Q: The target is a putative thioesterase from Alphaproteobacteria: MSKSGPSPRSAYSDFQSLQTRWEDNDAYGHMNNIVHYSLIDTAVTNWQRDRGFFDVDDVKFMVVQSGCTYFAEARYPDTVHAGLRVAKIGRTSWTYEIGLFRNEENAAFAEGFFAQVQVDDDTGRPSPIKDTFRQHLEQILVSP

The starting minibinder is: MAREQFFAVDYWRERRLPGGEERRVRVVILVTAPRDSSDEELERLAERGRRAGEREIERQERRR

The predicted pose of the binder on its target:
């Protein structure tokens, strides 16, 4: 049986290290909930930037929904490691799942999701995911 | 159309963990809405966003 607690690092395919900052904490020394969203968005944006998602001008990517479940809290000066995977790829949209790990811990302190849609820049309507982007997403897709 | 704004729906819920343990966890769902939304529209969007977010969280839980 898996150990009590949230998902381990091995559940995720791609990792980034993100530094926390003093200003990320509230007056009581805890990260506020908006900072964790910023970490998730940063991890997704970096992953996408590295793969050319922003090198085109005919589509853009809009957030459909995002959320995060917190099992514990991180704070400055923790290092946060964000593990990414893709849970689902549809015709025009896809969903990332993100595990947030502090320092050297193997159990996530938070688990997030981040759904996006590709939108045609001219019409403003969802459009089929470009083949190159789909190929990248498929490389970190969890087993169906 | 009006520019988008977002806000957080922040609450506690019980979640079943691997191995069957239940514990209280904090959940934050980000909800977007047109900037010119009325208070009533925002309430409806918040509830819809919360329900959709809960479905996604349930999928995450089942993926174990």
């Amino acid at each position: 049986m898996s150990k009590s607690g949230p998902s381990p690092r091995s559940a995720y395919s791609d990792f980034q290290s993100l530094q926390t900052r003093w200003e990320d904490n509230d007056a009581y020394g805890h990260m506020n909930n908006i900072v964790h969203y910023s970490l998730i968005d940063t991890a997704v944006t970096n992953w996408q930037r590295d793969r050319g998602f922003f090198d085109v001008d005919d589509v853009k990517f809009m957030v459909v929904q995002s959320g995060c479940t917190y099992f514990a809290e991180a704070r400055y000066p923790d290092t946060v490691h964000a593990g990414l995977r893709v849970a689902k790829i549809g015709r025009t949209s896809w969903t990332y799942e993100i595990g947030l790990f502090r320092n050297e811990e193997n159990a996530a302190f938070a688990e997030g999701f981040f759904a996006q849609v590709q939108v045609d820049d001219d019409t403003g309507r969802p459009s089929p995911i470009k083949d190159t982007f789909r190929q990248h997403l498929e490389q970190i897709l969890v087993s169906p | 159309m009006a520019r988008e704004q977002f806000f957080a729906v922040d609450y506690w819920r019980e979640r079943r963990l691997p191995g069957g343990e239940e514990r209280r966890v904090r959940v934050v769902i980000l909800v977007t809405a047109p900037r010119d939304s009325s208070d009533e529209e925002l309430e409806r969007l918040a509830e819809r966003g919360r329900r959709a977010g809960e479905r996604e969280i349930e999928r995450q839980e089942r993926r174990r």

Where do they meet?

A: The binder's second strand pairs with the target's backbone at Ser66, Cys68 and Tyr70. Its first strand reaches target Phe71, and its helix lies against target Phe113. The structures are computed, so every effect on binding is a prediction rather than a measurement.

Q: Binder Arg15 touches target Phe71 and forms a salt bridge with Glu111, binder Pro18 grazes the target's N-terminal loop, and binder Glu56 meets Phe113. What does R15F+P18A+E56Q do to affinity?

A: It raises predicted affinity, and the swaps stay. Phe15 lies on target Thr69 and Phe71, Ala18 on Lys3, and Gln56 on Phe113. Aromatic packing may outweigh the lost salt bridge, though no swap is isolated.

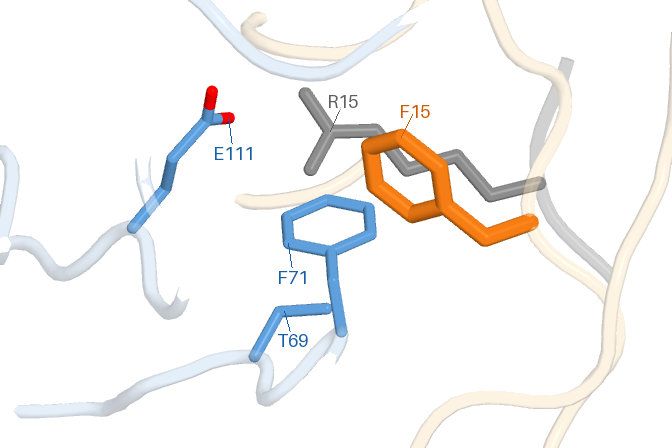
R15F, with the old side chain gray, the new one orange, and target Thr69, Phe71 and Glu111 blue. Throughout, dashed lines are the polar contacts of just the one model drawn; the discussion ignores those that don't recur across predictions.

Q: Binder Glu21 grazes target Ser4, Thr32 has no steady partner, and Gln56 meets target Phe113. Tighter or looser after E21G+T32P+Q56E?

A: Much looser, by prediction, with no reliable placement on the target. Proline may disrupt the binder's second strand. The candidate is dropped.

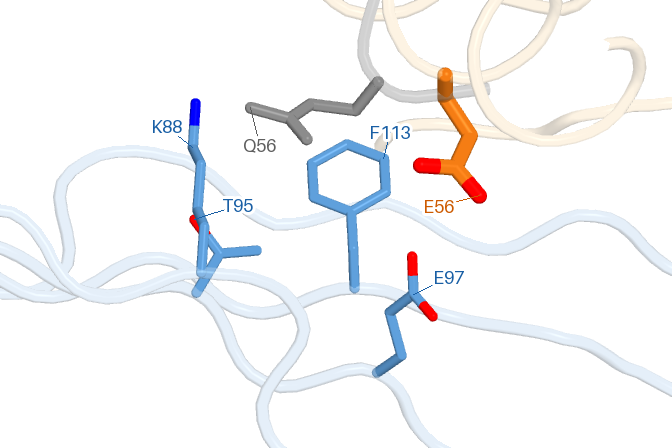
Q56E overlaid on the earlier pose, near target Lys88, Glu97 and Phe113.

Q: Binder Leu17 touches target Gly5 and Phe71, Leu30 meets Tyr37 and Ser66, and Gln60 meets Glu97 and Gly112. What happens with L17F+L30M+Q60I?

A: Predicted affinity rises, making this the best design so far. In a shifted pose, Phe17 touches target Phe71, Met30 adds Ile34, and Ile60 lies on Phe71 and Glu111. Together they may cover the nonpolar surface better.

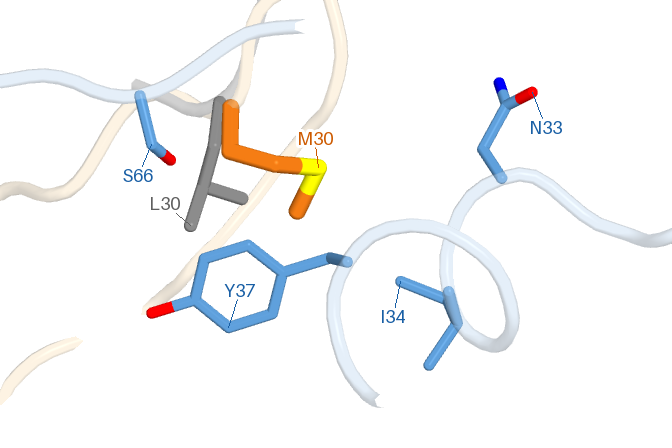
L30M beside target Asn33, Ile34, Tyr37 and Ser66.

Q: Phe6, in the binder's first strand, has no lasting contact. Would F6Y lose grip?

A: No, its modelled grip stays about the same. Tyrosine finds no steady partner either, so Phe6 remains.

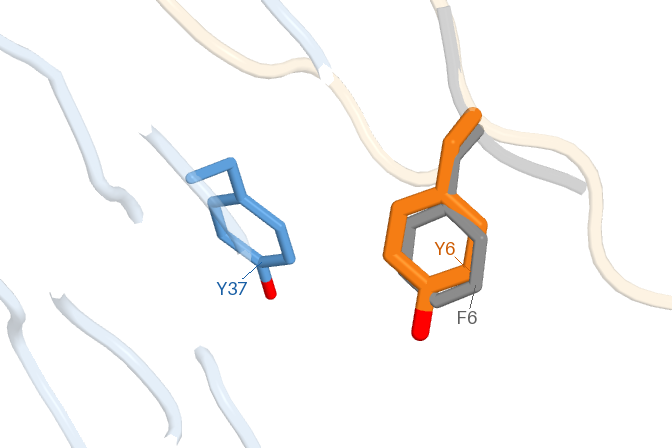
F6Y near target Tyr37.

Q: Binder Arg26 pairs with target Tyr70, Met30 meets Ile34, Tyr37 and Ser66, and Ile60 touches Phe71 and Glu111. True or false: R26W+M30V+I60R would outperform the best design so far.

A: False, it is predicted to do far worse, with no dependable pose. Shortening residue 30 and putting a charge beside target Phe71 could both spoil packing.

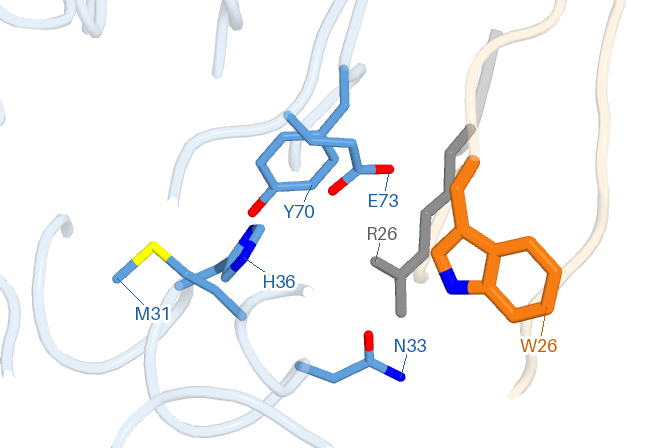
R26W overlaid on the earlier pose, near target Asn33, Tyr70 and Glu73.

Q: What does I60M alone do, replacing that isoleucine against target Phe71 and Glu111?

A: Nothing meaningful to computed affinity, so Ile60 stays. Methionine touches target Glu97 and Glu111 through Phe113, while binder Gln56 loses a hydrogen bond to Gly112. Gains and losses seem to cancel.

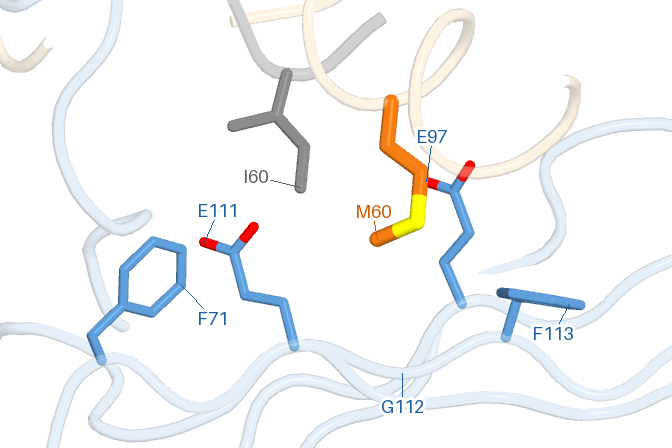
I60M among target Phe71, Glu97, Glu111 and Phe113.

Q: Binder Asp10 hydrogen-bonds to target Asn33, while Arg26 and Met30 pair with Tyr70 and Ser66. Tighter or looser after D10T+R26Y+M30A?

A: Looser in the model, and differently posed. Tyr26 pairs with target Cys68 instead, and Thr10 and Ala30 have no steady partners, suggesting that the strand slips out of register.

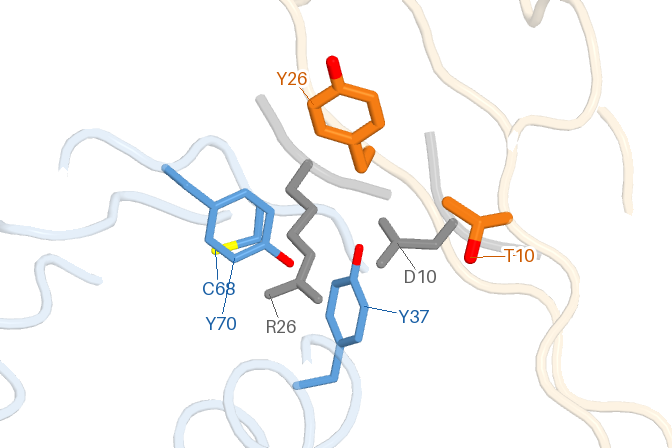
R26Y and D10T near target Tyr37, Cys68 and Tyr70, with the old binder overlaid on the new pose.

Q: Binder Phe17 touches target Phe71, Arg26 holds Tyr70, and Arg63 bonds to Ser7 and Glu111. What happens with F17H+R26I+R63T?

A: Predicted affinity falls sharply. No trustworthy pose emerges, but losing both nonpolar packing and the Glu111 salt bridge is a plausible cause.

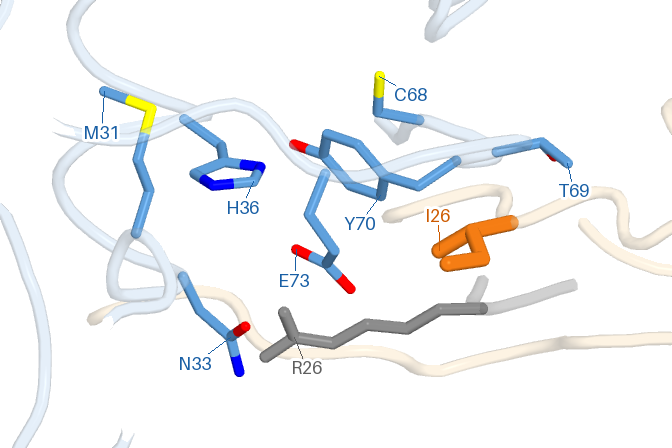
R26I overlaid on the earlier pose, near target Asn33, Tyr70 and Glu73.

Q: Binder Val28 sits against target Asn33 and Tyr70, Gly53 grazes Phe113, and Gln56 bonds to Gly112. Would V28F+G53F+Q56F lose grip?

A: Yes, its expected grip loosens greatly, and its placement is uncertain. Three bulky rings may overcrowd a close-fitting interface.

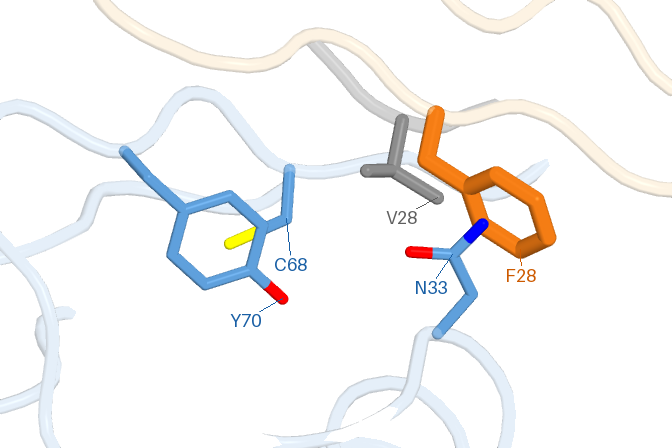
V28F overlaid on the earlier pose, near target Asn33, Cys68 and Tyr70.

Q: Binder Glu4 and Arg48 only brush target Met62 and Gln65, while Arg26 lies on Tyr70. True or false: E4Q+R26W+R48A would beat the best design so far.

A: False, it is predicted to underperform. Trp26 keeps the pairing and packing with Tyr70, so the contacts do not clearly explain the loss.

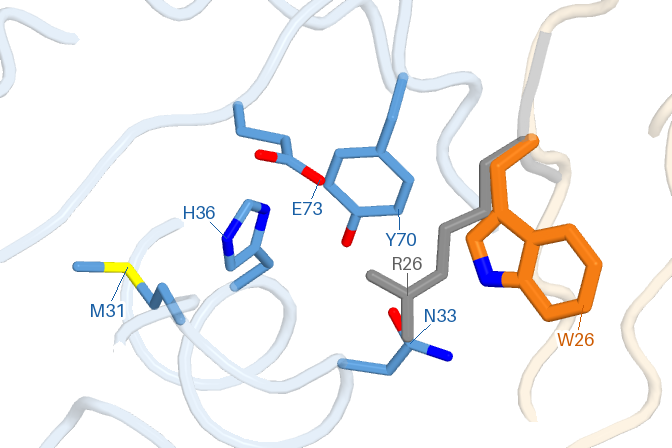
R26W beside target Asn33, Tyr70 and Glu73.

Q: Binder Phe15 touches target Phe71, Ile29 touches Phe113, and Gln56 bonds to Gly112. What does F15Y+I29L+Q56E do?

A: Modelled affinity holds steady, and none is kept. The pose shifts: Tyr15 adds target Lys3, Ser4 and Thr69, Leu29 keeps Phe113, and Glu56 forms a salt bridge with Lys88. Losing bonds to target Gly112 and Glu97 may offset this.

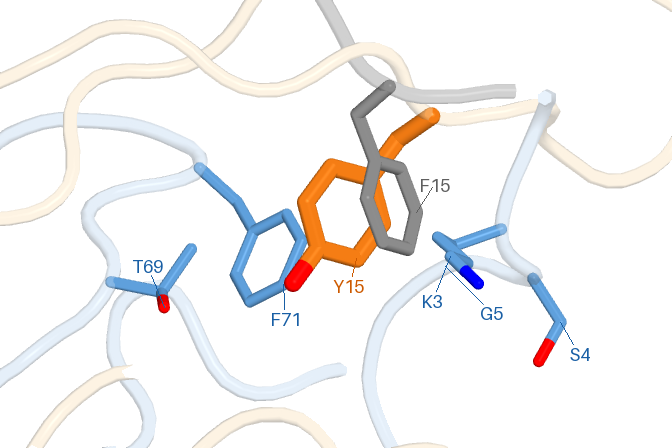
F15Y among target Lys3, Ser4, Thr69 and Phe71.

Q: Glu14, in the binder's first strand, has no steady target contact. Tighter or looser after E14P?

A: Tighter, by prediction, and it is carried forward. Pro14 has no partner either, though binder Val27 gains target Thr69 and Arg23 loses its bond to Phe71. Proline may help by stiffening the approach to the binder's loop.

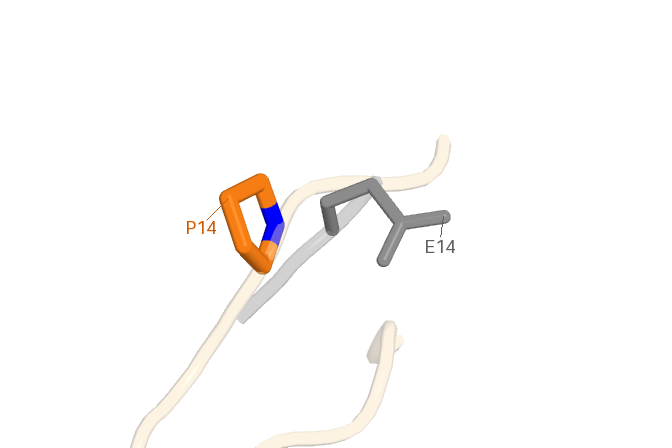
E14P, with no target residue close enough to draw.

Q: Gly49, in the binder's helix, skims target Gln65 and Phe113. What happens with G49A?

A: Computed affinity is about unchanged. Alanine only skims the same residues, so its methyl apparently adds little, and Gly49 stays.

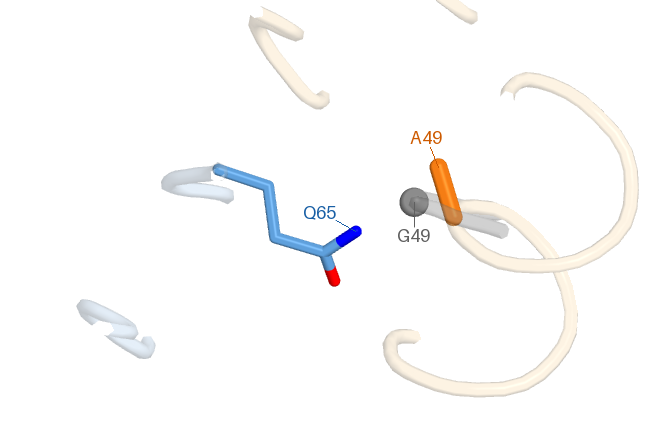
G49A near target Gln65.

Q: Binder Val27 touches target Thr69, Gly49 skims Gln65 and Phe113, and Ile60 meets Glu111. Would V27F+G49Y+I60N lose grip?

A: Yes, badly, in a prediction that yields no convincing pose. The two rings may not fit, and asparagine offers less nonpolar surface.

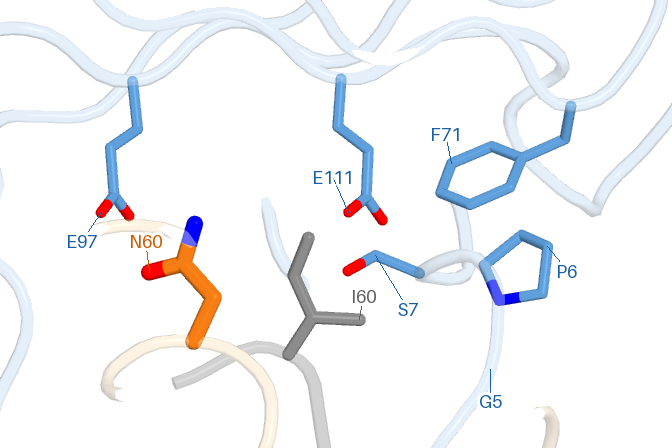
I60N near target Pro6, Phe71, Glu97 and Glu111.

Q: Binder Met30 rests on target Tyr37 and pairs with Ser66. True or false: M30P would outperform the best design so far.

A: False, predicted binding is far weaker. In a different pose, Pro30 merely brushes target Val63 through Gln65. Proline lacks a backbone NH, which probably breaks the strand pairing.

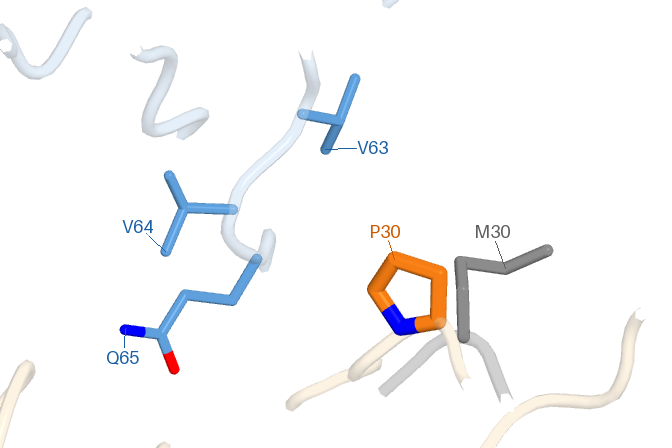
M30P near target Val63, Val64 and Gln65, with the old binder overlaid on the new pose.

Q: Binder Asp10 and Arg23 now just graze target Asn33 and Phe71, and Arg16's backbone bonds to target Ser4. What does D10L+R16S+R23E do?

A: It raises predicted affinity, and all three stay. The new residues make little or no contact, but binder Phe6 gains target Tyr37, and Phe17 gains Ser4 and Gly5. The benefit may be indirect.

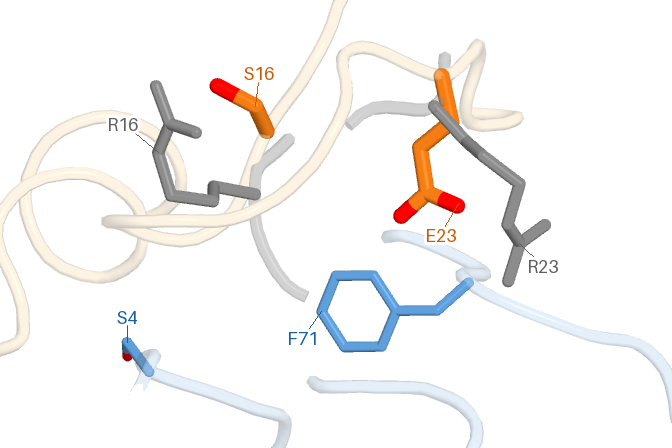
R16S and R23E near target Ser4 and Phe71.

Q: Binder Phe15 touches target Phe71, while Arg26 and Arg63 form salt bridges with Glu73 and Glu111. Tighter or looser after F15V+R26A+R63L?

A: Far looser in the model, with no settled pose. Removing both charge pairs and an aromatic ring probably costs too much.

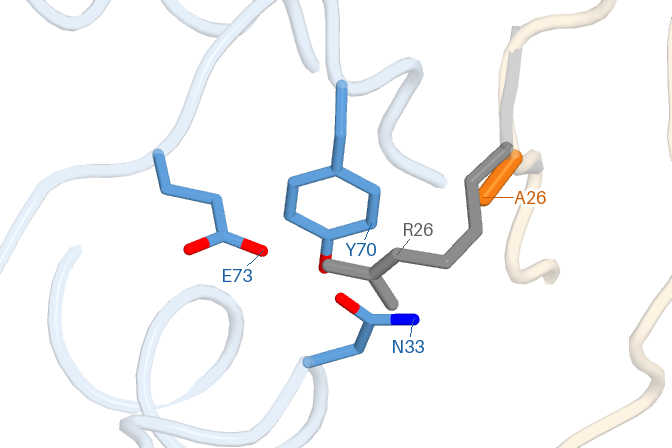
R26A near target Asn33, Tyr70 and Glu73.

Q: Binder Phe17 covers target Ser4 through Pro6 and Phe71, Arg26 engages Asn33, Tyr70 and Glu73, and Gln56 bonds to Gly112. What happens with F17V+R26K+Q56I?

A: Expected affinity falls steeply, and no reliable complex appears. Lysine keeps the charge but may miss arginine's hydrogen bonds, though either other swap could be responsible.

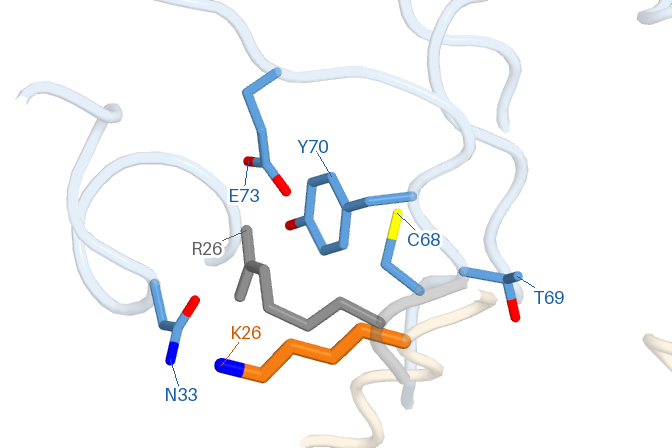
R26K overlaid on the earlier pose, near target Asn33, Tyr70 and Glu73.

Q: Which design is best overall?

A: The one combining R15F+P18A+E56Q, L17F+L30M+Q60I, E14P and D10L+R16S+R23E. It has a confidently modelled interface and is predicted to bind far better than the start: MAREQFFAVLYWRPFSFAGGEEERVRVVIMVTAPRDSSDEELERLAERGRRAGERQIERIERRR

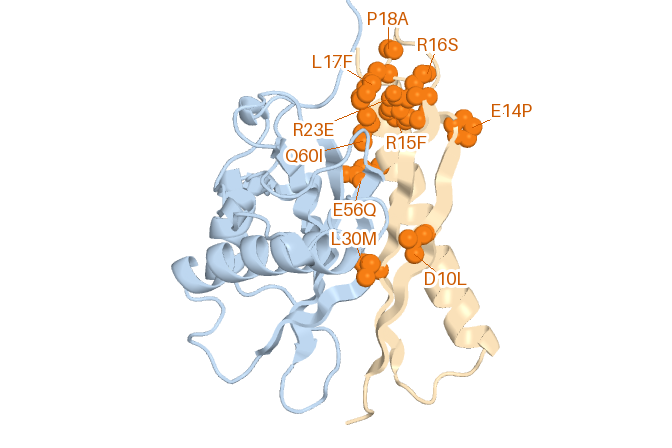
The final complex, with the target pale blue, the binder pale orange, and side chains that differ from the start as orange spheres.

Q: What does this target want from a binder?

A: The predictions favor a strand whose residues 26, 28 and 30 pair with target Tyr70, Cys68 and Ser66. That strand carries arginine at 26 for target Asn33 and Glu73, compact valine at 28, an aliphatic residue at 29 for Phe113, and methionine at 30 for Tyr37. Every candidate replacing Arg26 fares worse, although each includes other swaps.

Around the strand, they favor aromatic residues at binder positions 15 and 17 against target Phe71, isoleucine or methionine at 60, and arginine at 63 for target Glu111. Glutamine or glutamate can serve at 56, and proline helps at 14, away from the contact surface.

They disfavor proline in the pairing strand, most clearly at 30. On the weaker evidence of combined swaps, they also disfavor small residues at 30, arginine or asparagine at 60, and bulky rings at 27, 28, 49, 53 and 56.